# Side chain by side chain: a minibinder for a NUDIX hydrolase

The target is a NUDIX hydrolase from Rossellomorea: MKRYNLIVIFNEAMDRVLLCRRRKDPYQGLSNFIGGKIEEGESGQAAAYREMEEESGLTGEDVSLFHLMDLTYHLSGFDLEVYAGRCMRDVDVHGEENELYWSPLDVDFTDQTHYAGEGSLGHILAHAALYKSLFFQETMEVK

The starting minibinder has 63 residues: MEKLKEFLEKILVKGFELVKVIEVRDLSEDEIEYKAEFIGSDKDGKVVIDITNKNPIPKELLN

Modelled complex:
């Protein structure tokens, strides 16, 4: 089973989420969370922090990530591991190949003419809302 | 169970349908873990997705 990740990063105020917009084919013009392939022998957690730094420049000093959920696409034959976190301070983000931006949350993420993932972005965000305390680490634990 | 199904149906994406809740595990008196299956389609055909939450959902959040 091929393994990929998505990294869901909220701003400090939790009213925006980090998206990347493809500048080139494939998927030119579609927005998604940052992420990529989990390498052989790499833990899901290590891959999440690596992809976050590679694609945005953010590190574990900026964002504490927790494993939010998994999606298994049976017919396509891949697993998608979702990590989530909140920026502990306002920081600049810069993508090298794709445009990064802070999206408001009150948009129609099911619009497949603008968003990748066949509508899953909205589903993922609804799950993230269940775990607000983990984003603020109110129990001093990150899960 | 009814609250979990209502939650999953509220967050259904356009074009996807909740097929079933595959598994619900009681992790404690107040927390559950679930696995559910969704079916939809895109321009390339049928999409079947199993979703598993990795952090327990406190049952009180489903009220």
């Amino acid at each position: 089973m091929k393994r990929y990740n998505l990294i869901v990063i909220f701003n400090e105020a939790m009213d925006r989420v980090l998206l990347c917009r493809r500048r080139k084919d494939p998927y030119q013009g579609l927005s998604n969370f940052i992420g990529g392939k989990i390498e052989e022998g790499e833990s899901g957690q290590a891959a999440a922090y690596r992809e976050m730094e590679e694609e945005s420049g953010l590190t574990g000093e900026d964002v504490s990530l927790f494993h939010l959920m998994d999606l298994t696409y049976h017919l396509s034959g891949f697993d998608l591991e979702v990590y989530a976190g909140r920026c502990m301070r306002d920081v600049d983000v810069h993508g090298e190949e794709n445009e990064l931006y802070w999206s408001p949350l009150d948009v129609d993420f099911t619009d497949q003419t603008h968003y990748a993932g066949e509508g899953s972005l909205g589903h993922i965000l609804a799950h993230a809302a269940l775990y607000k305390s983990l984003f603020f680490q109110e129990t001093m634990e990150v899960k | 169970m009814e609250k979990l199904k209502e939650f999953l149906e509220k967050i259904l994406v356009k074009g996807f349908e909740l097929v079933k809740v595959i598994e619900v595990r009681d992790l404690s008196e107040d927390e559950i873990e679930y696995k559910a299956e969704f079916i939809g389609s895109d321009k390339d055909g049928k999409v079947v997705i199993d979703i598993t939450n990795k952090n327990p959902i406190p049952k009180e959040l489903l009220n």

The site combines an exposed target strand and the loop after it, from H67 to L75, with a neighboring helix carrying H123, H127, L130 and Y131. Target loop residues D108, T110 and E118 lie alongside. The binder's third strand pairs with the target strand through backbone hydrogen bonds: binder V48 with target H74, D50 with T72, T52 with D70, and K54 with L68.

Each design makes one swap in the parent sequence, meaning the best sequence so far. All structures and binding effects here are computed, and it would take experiments to confirm them.

## 1. D50R

Against the parent sequence, D50R is predicted to leave binding about the same. Arginine gives up the aspartate's hydrogen bond and packing with target H74 but keeps the backbone bond to target T72. That side-chain link seems dispensable in this pose. The parent stays.

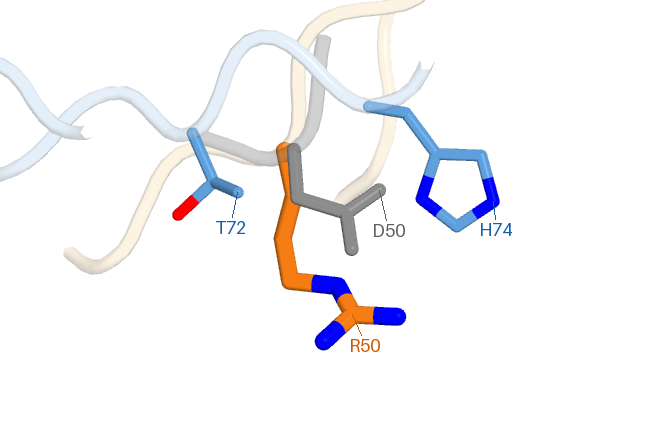
D50R beside target T72 and H74, with the old side chain in gray, the new one in orange and target residues in blue. These views use one predicted model apiece and draw its polar contacts as dashes; the description keeps to bonds found in a majority of the models.

## 2. K14A

The K14A change is modelled as neutral for binding. Lysine in this binder loop rests against target T110, which the short alanine hardly reaches. The contact appears to contribute little, and K14 stays.

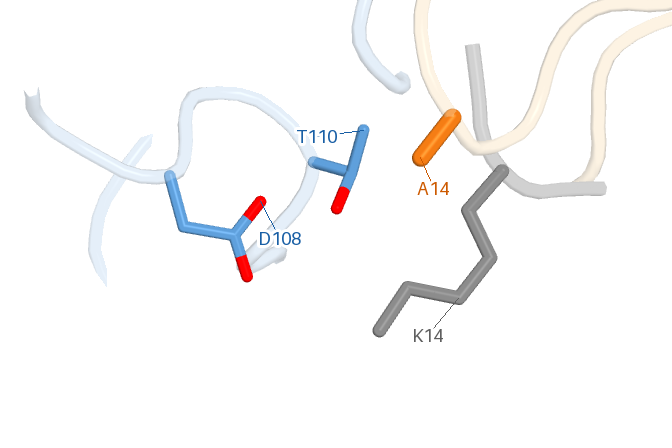
K14A with target D108 and T110.

## 3. F16V

Predicted binding strength for F16V is level with the parent's. The phenylalanine, on the binder's first strand, leans against target E118, while valine makes no lasting contact. Binder N53 also loses its hydrogen bond to target Y131. Neither loss seems costly, but the swap is not kept.

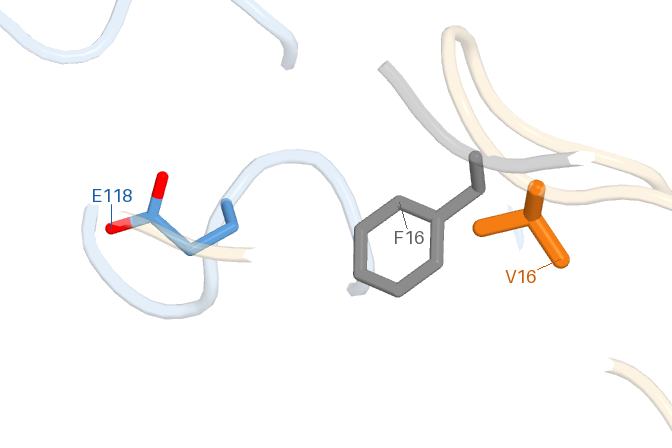
F16V with target E118.

## 4. T52Y

T52Y is expected to bind about as well as the parent. Both residues pair with target D70 through the backbone, which may explain why a much larger side chain makes so little difference. T52 stays.

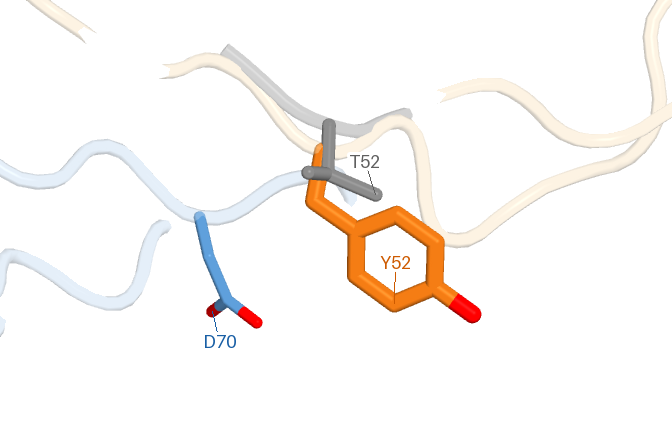
T52Y with target D70.

## 5. L61F

The L61F swap has no clear effect on computed binding. Leucine in this binder loop only grazes target L130, whereas phenylalanine settles against it, and binder V48 gains contact with target H74. Extra contact alone is apparently not enough, and the parent is unchanged.

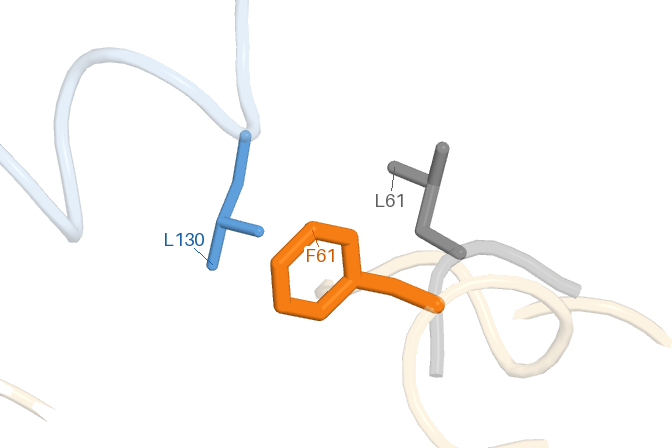
L61F with target L130.

## 6. Y34T

Modelled binding for Y34T is on a par with the parent's. Shortening this second-strand residue removes a hydrogen bond to target H127. Binder N53 now touches that histidine, perhaps compensating. Y34 stays.

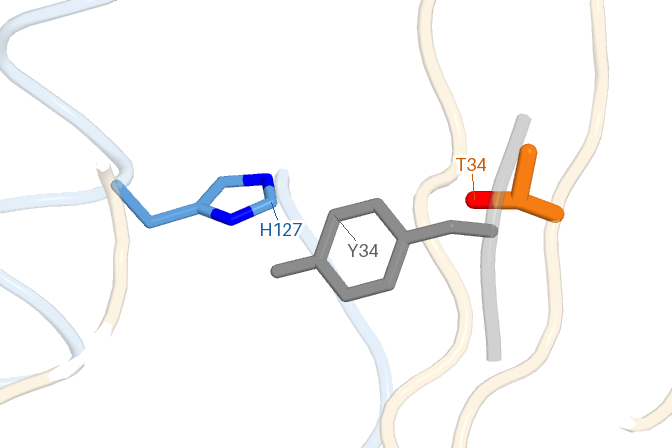
Y34T with target H127.

## 7. K54I

Against the parent, K54I is predicted to make a far better binder. The lysine lay along target H67 to D70, with a salt bridge to D70 and a backbone bond to L68. Isoleucine instead pairs its backbone with D70, because the binder strand slides by two residues. Binder D50 now pairs with target H74, and binder T52 with target T72.

The shift reaches beyond the strand. Binder K14 gains a salt bridge to target D108, binder F16 moves from target E118 to H123, and binder D42 escapes the like charge of E118. Isoleucine suits strands well, but the gain probably reflects this whole rearrangement. K54I joins the parent sequence.

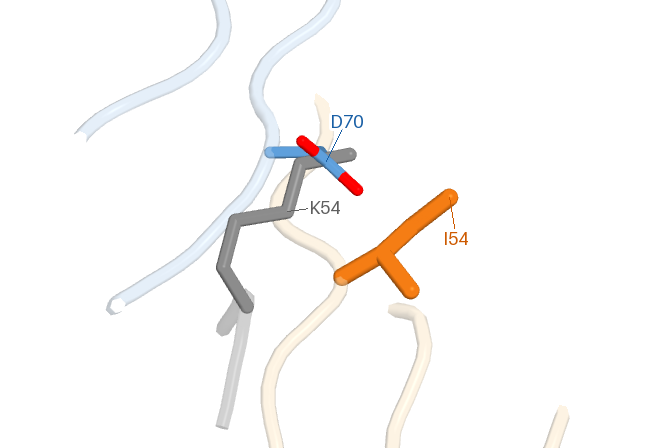
K54I with target D70, the old binder laid onto the new pose.

## 8. F38N

The F38N change badly hurts predicted binding. Phenylalanine on the binder's second strand sits against target H123; with asparagine, the binder cannot be placed reliably. A small polar side chain probably cannot replace the ring's broad surface, and it may also support the binder's fold less well. F38 stays.

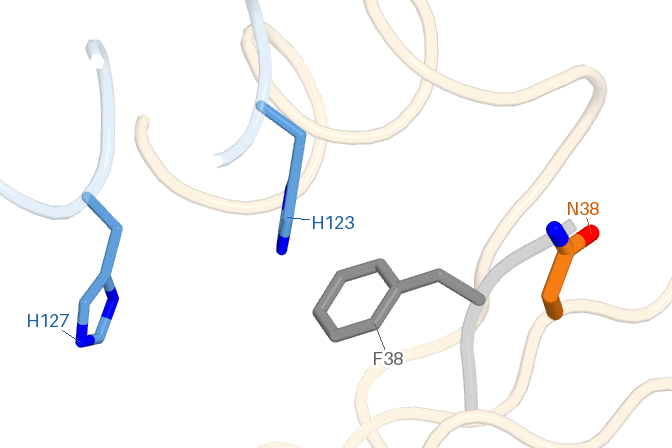
F38N with target H123 and H127.

## 9. T52S

Computed binding for T52S is weaker than for the parent. Threonine pairs with the backbone of target T72, and both touches and hydrogen-bonds to target H74. With serine, the strand slips back to its earlier alignment, joining binder S52 to target D70 and binder V48 to target H74.

Serine keeps the hydroxyl but lacks the methyl group, so threonine's branched shape may help hold the newer alignment. Tyrosine was tolerated here in the earlier pose, when this position made only a backbone bond. T52 stays.

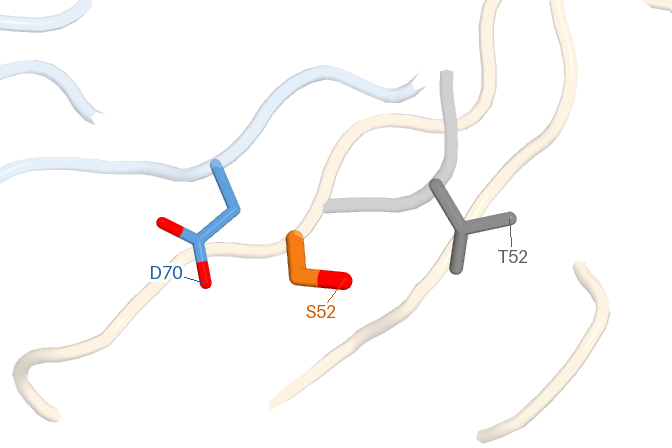
T52S with target D70, the old binder laid onto the new pose.

## 10. V13L

V13L is predicted to give a far poorer binder than the parent. This loop valine nestles against G122 and H123 on the target helix, and the leucine variant has no trustworthy bound structure. Glycine lets a neighbor approach closely, so the longer leucine may simply not fit. V13 stays.

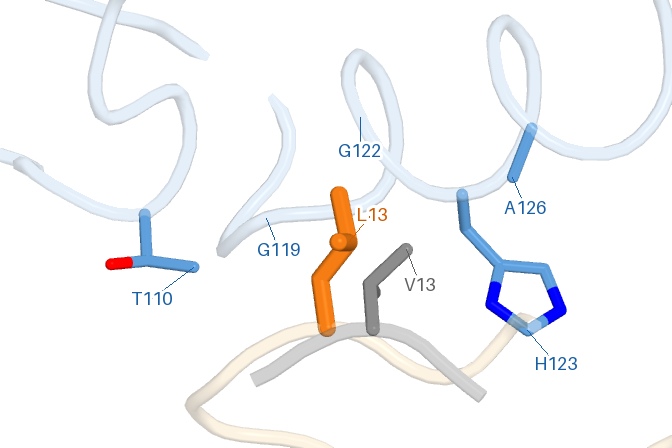
V13L with target T110, G119, G122, H123 and A126.

## 11. N53Q

The N53Q swap helps modelled binding. Asparagine on the third strand touches target M69 and H123 and hydrogen-bonds to H123 and H127. Glutamine preserves the bonds to both histidines while lying against target M69 and L71, and binder F16 gains contact with target S120.

The extra methylene plausibly lets one side chain cover the target strand's nonpolar residues while its amide reaches the helix. N53Q is carried forward alongside K54I.

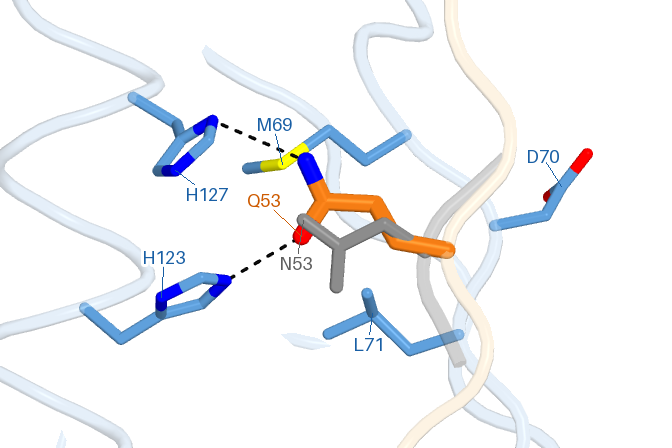
N53Q with target M69, D70, L71, H123 and H127.

## 12. P58E

Expected binding strength for P58E is about level with the parent's. Proline, late in the third strand, touches target Y131, while glutamate finds no consistent partner. This contact seems to matter little, and the swap is set aside.

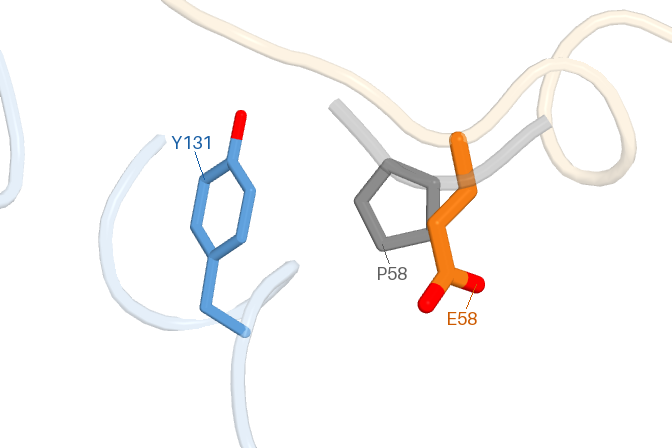
P58E with target Y131.

## 13. I51K

Compared with the parent, I51K is predicted to bind far less well. Isoleucine sits among target T72, Y73 and H123, bridging strand and helix. Lysine only brushes target L71 and T72. Its binder neighbors suffer too: T52 loses its packing against target H74, and Q53 its hydrogen bond to target H123. A flexible, charged side chain is probably a poor match for this snug spot. I51 stays.

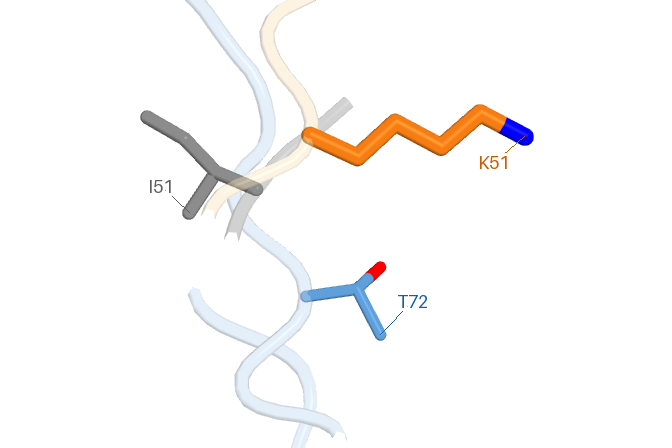
I51K with target T72, the old binder laid onto the new pose.

## 14. E31D

The E31D change is computed to be neutral. Neither residue at this second-strand position keeps in contact with the target, and the negative charge is preserved, so there is little reason for a difference. The parent stands.

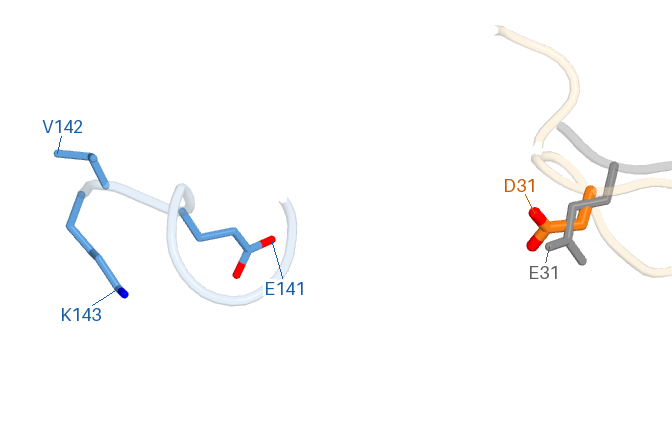
E31D with target E141, V142 and K143.

## 15. V13P

Predicted binding for V13P falls below the parent's. Valine here touches target T110, G122 and H123; proline keeps the helix contacts but loses T110. Proline also restricts the backbone, which may distort the binder loop. Together with V13L, this suggests a position that needs a particular shape as well as a nonpolar surface. V13 stays.

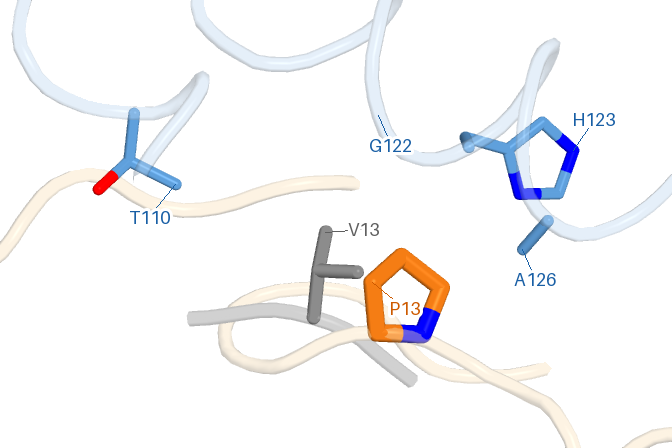
V13P with target T110, G122, H123 and A126.

## 16. N55S

Against the parent, N55S is predicted to make a better binder. Asparagine rests against target M69, whereas serine hydrogen-bonds to the backbone of target L68. Further along the strand, binder I49 gains contact with target S120. The short hydroxyl side chain may fasten this end of the strand pairing. N55S is kept.

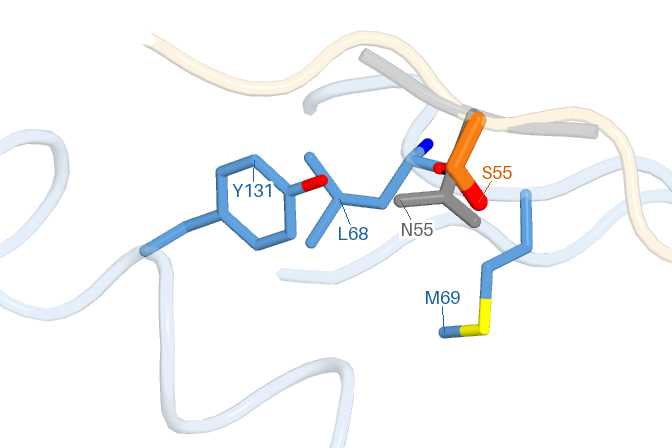
N55S with target L68, M69 and Y131.

## What this target wants

The best design is N53Q/K54I/N55S, predicted to bind far better than the start, with a confidently modelled interface: MEKLKEFLEKILVKGFELVKVIEVRDLSEDEIEYKAEFIGSDKDGKVVIDITQISPIPKELLN

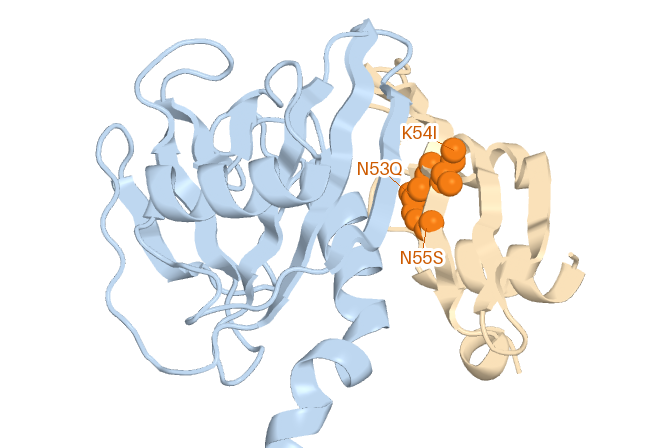
The final complex, with the target in pale blue, the binder in pale orange and side chains that differ from the start as orange spheres.

The predictions favor a binder strand in a specific alignment, with binder D50, T52 and I54 pairing through their backbones with target H74, T72 and D70. Branched side chains seem to support it: isoleucine is preferred over lysine at 54, despite the lost salt bridge, and threonine over serine at 52. Between them, glutamine at 53 has the length to touch target M69 and L71 while bonding to H123 and H127. A small hydroxyl at binder 55 reaches the backbone of target L68.

Around target H123, the predictions favor well-fitted nonpolar side chains on the binder: a compact valine at 13, an aromatic ring at 38 and isoleucine at 51. They argue against leucine or proline at 13, a small polar residue at 38 and lysine at 51.

Swaps at binder 31 and 58 make little predicted difference. The same goes for 14, 16, 34, 50 and 61, but those were tried only before the strand shifted, so their tolerance should not be assumed in the final pose.